The starting design is an 82-residue, three-helix minibinder against an ester cyclase from the PVC group of bacteria. Its helices lie against the target, and its phenylalanine-rich tail reaches into a largely aromatic pocket.

Target sequence: MSSANAAIARRWFEEVWNQRRTETIFELSAPAGLGATEFGPVADAQAFLDLVYLPFVTGFPDLRVDVEDVVSERDQAVVRWRAIGTHTGDVLGVPATGKRVSFRGVTWLGLRAGKLAQCWDSWNAHGLLQTLQGGPPAASVTLL

Starting binder: SHQDIKLLKNLYSQFQNLLKIVRKRKRKAGGDSDSHRNLRRLARAIRRALRLIKKAIKEIKKDGNHHHFHEVLSFVFSFFFF

The predicted pose of the binder on its target:
């Protein structure tokens, strides 16, 4: 059970973010949709595609999101990840800067019947924007 | 600052477009389905984000008050996860 959920979590990151396989978003999302989280109410696969995937792939066309570790138990999986990309498109209200950056975060997944039913992230989005705009150093964000 | 207002305006426009998409999808979903309930919750959260962004813009324009700026960004950025 938990090893299967860890494999699903790893598959999400690799296929969606590194292979640009948008079919995986719909394949792995629960039929009732992705529930709202404390940090981001995403209702379903289409909302993730429109709100998150397309903006970040537009902003960082070379984006990779590498899984550093996964811990899973029962119906949950927690992923520690590192993203790397070059800011050559507009995203998060910031016009392209050409900067290459790395940033880290954690995604907590709730799974139901082998599908992603809940997502909760912690990552330093404001720090990323500050770094792209030439601001002071930010935790978990590295200008490369 | 002018840069902070520009950021907030760009985010406002992005969330307005997303609200239109969510509302259309909500109308197409069955009225008592899980999908409709989730889309209603999402639409409500997007409307809250729009109100908070507008309030933050007004406070910065009025007297340069950035007190709520970072809290508003934190809420807005909670919509973006990997």

On the binder's first helix, L7, N10 and L18 meet target L129, G93 and L51 respectively, and R25 forms a salt bridge with target D44. The second helix runs past target A32, P41 and A43, while the third rests mainly on target H126. Binder F80, F81 and F82 make up the tail. Every structure and binding outcome here is computed, with nothing measured in the lab.

The first design, F69Y+L73I+S78D+F79L, ranks lower than the start. All four mutations are on the third helix. Binder Y69 loses the contact that phenylalanine had with target H126, and L79 only grazes target P41, where F79 sat firmly. Binder I73 keeps target H126 and adds L129, while D78 stays at the edge of target F39 and G40. The lost aromatic packing may be the cost, but the four effects can't be separated.

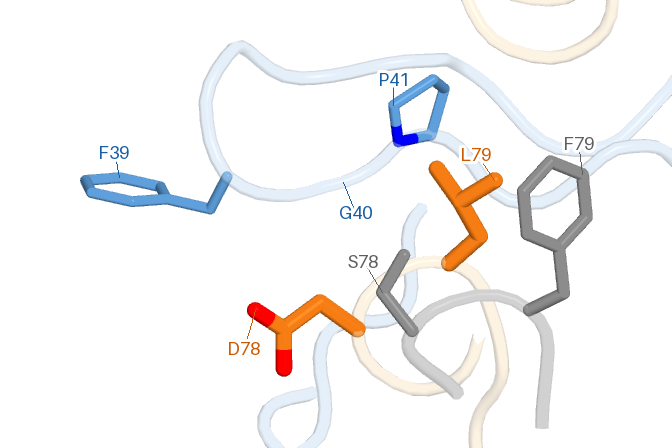
Binder F79L and S78D are shown near target F39, G40 and P41, with old side chains in gray, new ones in orange and target residues in blue. Throughout, dashed lines are the polar contacts of just the one model drawn; a bond that most other predictions lack is treated as absent in the text.

With Q14F+F79I+F81K+F82K, predicted affinity falls sharply. In the start, binder F81 lies against target F48, C119 and D121, and binder F82 is surrounded by rings that include target W17, F56 and W123. The variant has no reliable modelled pose, so its contacts are unknown. Charged lysines would be expensive to bury among those rings, which is a likely explanation.

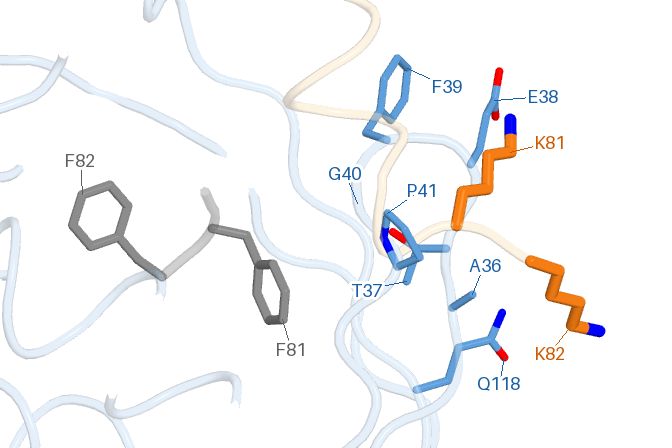
F82K and F81K are overlaid on the earlier design's pose, with target A36 through P41 and Q118 drawn.

L7E+F79A is expected to hurt badly. Binder L7 had been touching target L129, and binder F79 had covered target P41. Again the complex can't be placed with confidence. One hydrophobic side chain becomes charged and another shrinks to a methyl group, so either could be responsible.

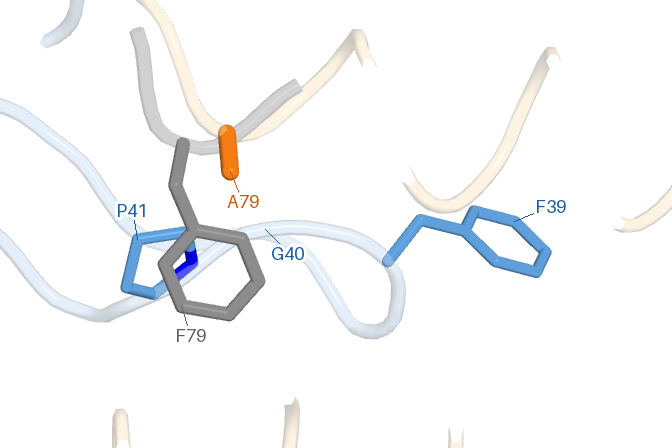
Binder F79A is shown with target F39, G40 and P41.

For D34E+F80Y, the predicted effect is large and positive. On the second helix, D34 hardly reached target A32, whereas the longer glutamate rests against it and forms a salt bridge with target R112. In the tail, Y80 keeps the contacts of phenylalanine with target L51, V52 and L92, along with its backbone hydrogen bond to target W123. The salt bridge is the more visible change, but the tyrosine may contribute too. This design becomes the running best.

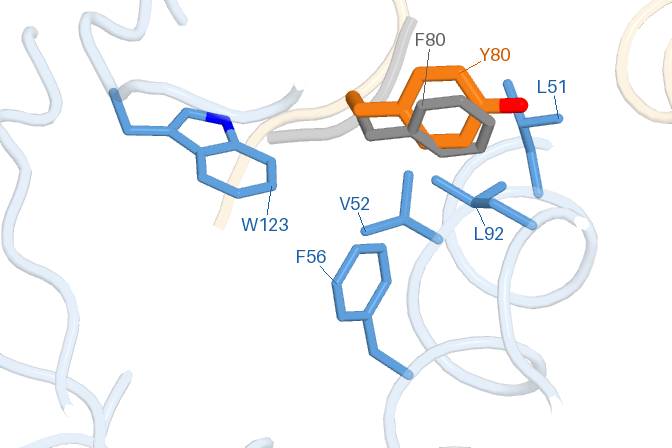
Binder F80Y is shown among target L51, V52, F56, L92 and W123.

E34D+F81G ranks lower than that new running best. Going back to aspartate gives up target A32 and R112. Glycine at binder position 81 removes a ring that had filled the space among target L34, G35, A43, F48, C119 and D121, leaving only glancing contacts. Both losses plausibly matter, and glycine may also make the tail floppier.

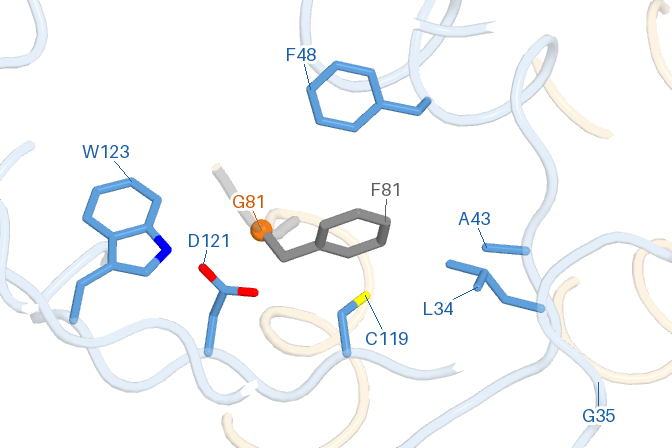
Binder F81G is shown with nearby target residues, including L34, F48, C119 and D121.

The modelled interaction gets weaker with E34D+A45L. On the second helix, L45 reaches target P41 where alanine had no lasting contact, but D34 again loses target A32 and R112. Binder F15, L18 and N38 also shed contacts, while L7 and L11 gain some. Two setbacks sharing E34D suggest that the glutamate is useful, although neither tests it alone.

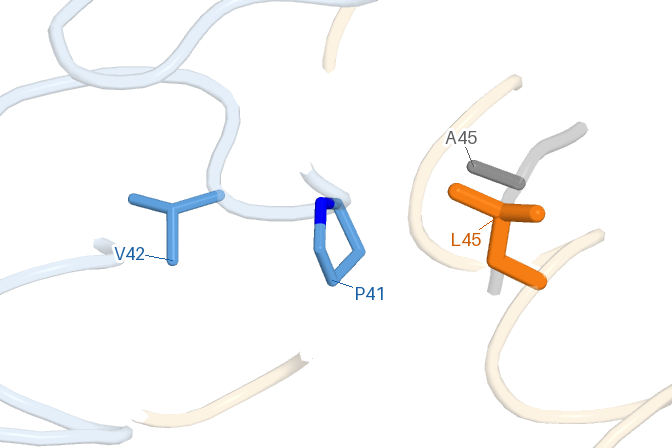
Binder A45L is shown beside target P41 and V42.

R25K, on its own, makes predicted affinity fall steeply. Lysine at this first-helix position still touches target Q46, but the salt bridge to target D44 is gone, as is the contact between binder N38 and target A32. Positive charge alone is apparently not enough. Arginine's longer reach and broad, hydrogen-bonding guanidinium group probably let it engage the aspartate where lysine can't.

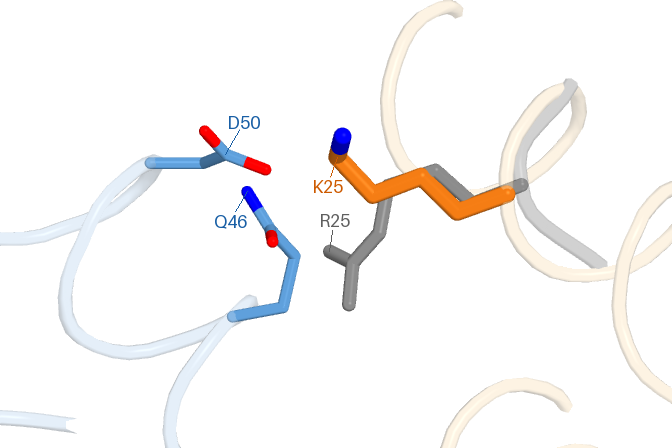
Binder R25K is shown near target Q46 and D50, with the old binder overlaid on the new pose.

F77Q+F82Y has a strongly negative predicted effect. Binder F77, on the third helix, had lain across target A125, H126 and L129, and binder F82 had occupied the aromatic pocket. No trustworthy pose emerges for the variant. Both mutations bring polar groups into mostly nonpolar surroundings, which may be the trouble.

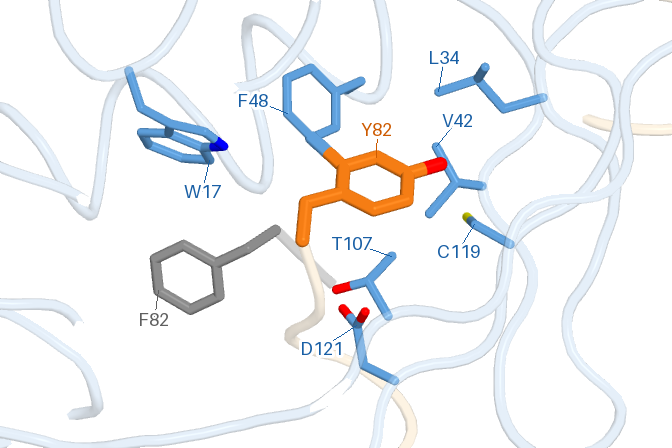
Binder F82Y is shown with target residues including W17, L34, V42, F48 and D121.

N10Q+L39F+F69Y+F81W ranks below the running best. The binder's new tryptophan keeps much of the F81 site, adds target W12 and hydrogen-bonds to the backbone of target V42. Binder Q10 touches target L92 and G93 but lacks the hydrogen bond that N10 made to the G93 backbone. Binder positions 39 and 69 make little contact before or after. The lost bond or crowding by the larger ring might explain the result, but the contacts don't settle it.

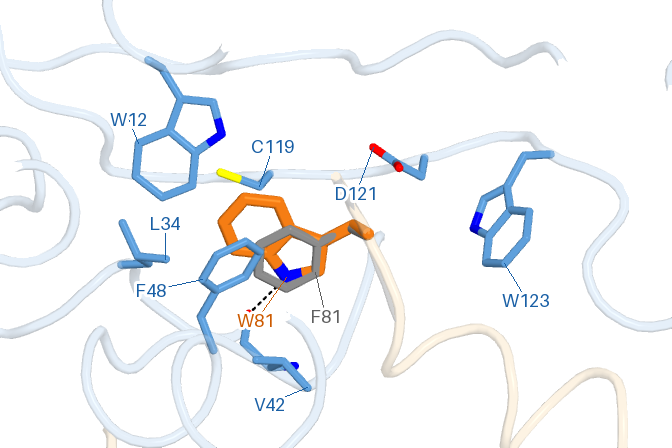
Binder F81W is shown among target W12, L34, V42, F48, C119, D121 and W123.

With F79V, the modelled interaction gets much weaker. In the running best, this phenylalanine at the end of the third helix contacts target V42 and L51. Valine touches target P41 instead, and binder F15 and N38 lose their contacts with target L51 and A32. A short, beta-branched side chain probably can't span the same gap, and it may be a poorer fit for the helix leading into the tail.

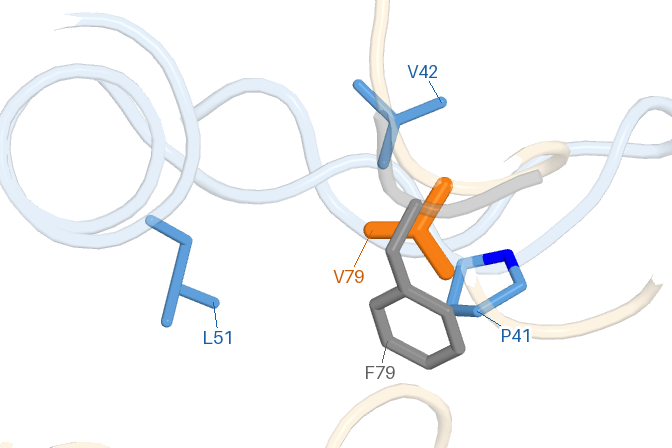
Binder F79V is shown with target P41, V42 and L51.

L18F is expected to help. Leucine on the first helix had touched target A47 and L51, while phenylalanine keeps L51 and extends to P55. Binder L7 and L11 also gain contacts on the target loop around L92 and G93, though a few others drop away, including binder F15 and Y80 with target L51. Aromatic rings often sit well against proline, and this one may reseat the helix a little. L18F joins the running best.

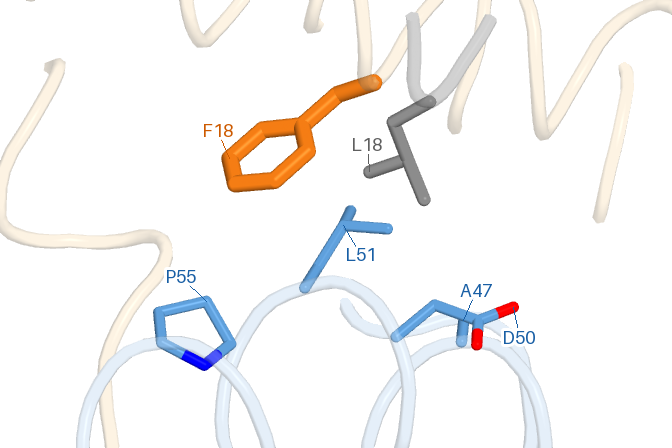
Binder L18F is shown beside target A47, D50, L51 and P55.

H70Y leaves predicted affinity about the same. Tyrosine on the third helix leans against target H126, which the histidine only brushes in the running best. The closer contact brings no clear benefit, so H70 stays.

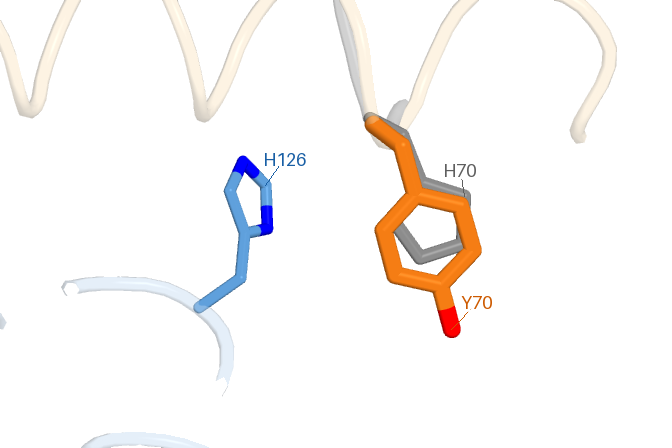
Binder H70Y is shown next to target H126.

Predicted affinity rises with Q14T+G30P+S35L+A45R. On the second helix, A45 had simply touched target P41, whereas arginine lies against target F39 and hydrogen-bonds to the backbone of G40 and P41. Binder L35 makes fuller contact with target D44 than serine did, while T14 and P30 make no persistent target contact. Arginine is well suited to exposed loop carbonyls, so it is a plausible contributor, but no design isolates it. All four mutations are carried forward.

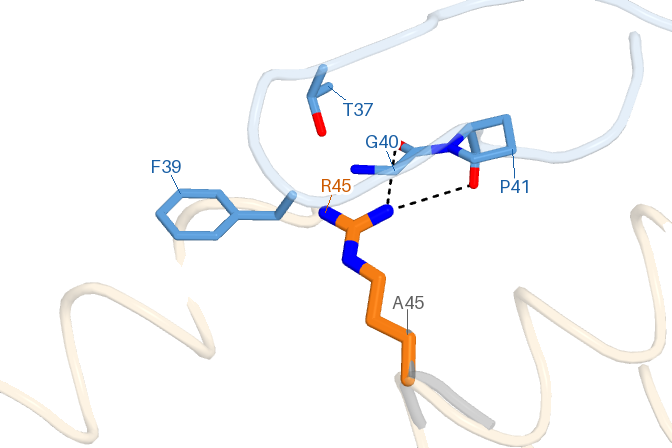
Binder A45R is shown along target T37, F39, G40 and P41.

F82Y, now by itself, ranks far lower than the running best. Phenylalanine had been enclosed by target W17, F56, V65, W81, F103 and W123. Tyrosine keeps the backbone hydrogen bonds to target W17 and D121, but its ring moves over to target W12, L34, V42, F48 and C119, overlapping the site used by binder F81. The original pocket seems unable to accommodate the hydroxyl, which could also account for the F77Q+F82Y result.

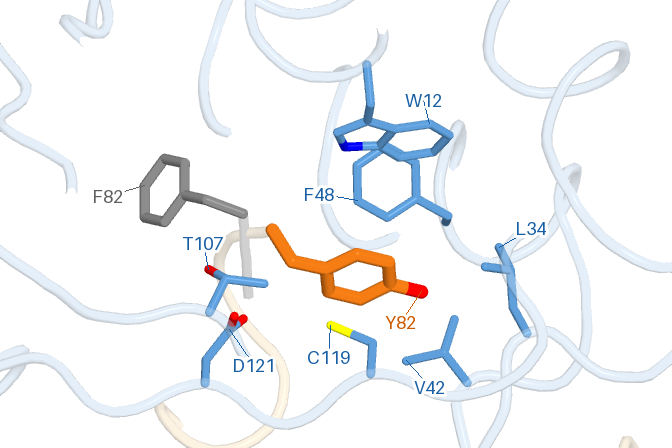
Binder F82Y is shown with target W12, L34, V42, F48, T107, C119 and D121.

The predicted effect of F79Y+F81Q is negative. Binder position 79 now only skims target V52, whichever ring it carries. Binder Q81 retains target C119 and D121 but loses G35, V42 and F48, and hydrogen bonds from binder R45 and S74 also disappear. Poorer hydrophobic filling at position 81 is a reasonable reading, though Y79 can't be ruled out.

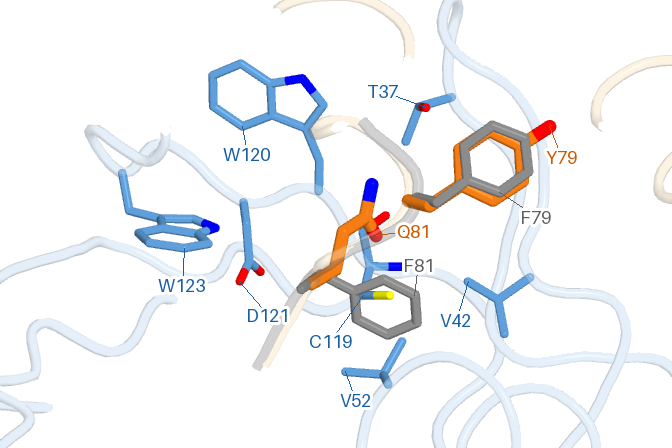
Binder F81Q and F79Y are shown with target residues including V42, V52, C119 and D121.

F18V makes the modelled interaction weaker. Valine still touches target L51 but falls short of P55, and binder Q3 and I21 lose their contacts with target Q133 and D50. Since leucine also missed target P55, the advantage of phenylalanine probably lies in spanning both L51 and P55.

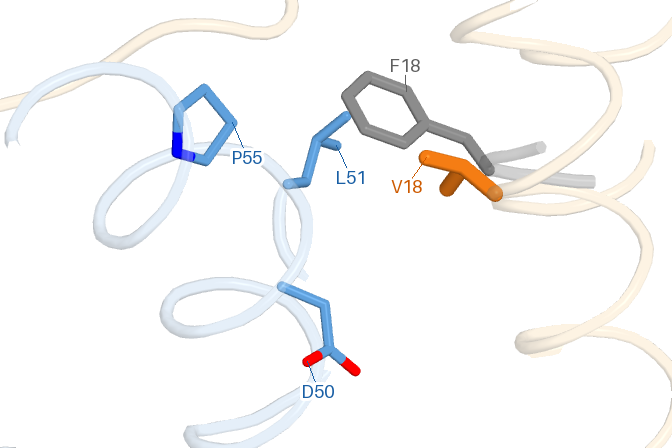
Binder F18V is shown beside target D50, L51 and P55.

The best design overall is therefore Q14T+L18F+G30P+D34E+S35L+A45R+F80Y. It ranks far higher than the start, and its interface is predicted with confidence.

Final binder: SHQDIKLLKNLYSTFQNFLKIVRKRKRKAPGDSELHRNLRRLARRIRRALRLIKKAIKEIKKDGNHHHFHEVLSFVFSFYFF

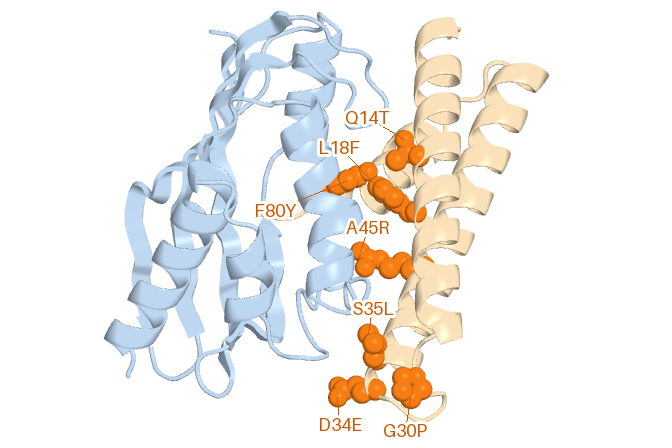
The whole final complex is shown with the target in pale blue, the binder in pale orange and the side chains that differ from the start as orange spheres.

For this target, the predictions favor an aromatic tail held in the pocket by helices that grip the surrounding surface. Binder position 82 does best as phenylalanine, with its ring among the target's aromatics and its backbone bonded to target W12, W17 and D121. Phenylalanine is also favored at 81, where designs carrying glycine, glutamine, lysine or tryptophan all rank lower, though always alongside other mutations. Position 80 accepts tyrosine. F79 is worth keeping despite its light contact in the final model, as is F77 on less direct evidence.

Around the pocket, the predictions favor binder F18 across target L51 and P55, and binder R25 paired with target D44. Binder E34 near target A32 and binder R45 along the target's F39 to P41 loop both belong to higher-ranking combinations, although the E34 salt bridge is absent from the final model. The main things to avoid are charge or added polarity at binder positions 81 and 82, and smaller side chains at 18 and 79. Conservative-looking swaps deserve caution too, since R25K and F82Y each cause a large fall in predicted affinity.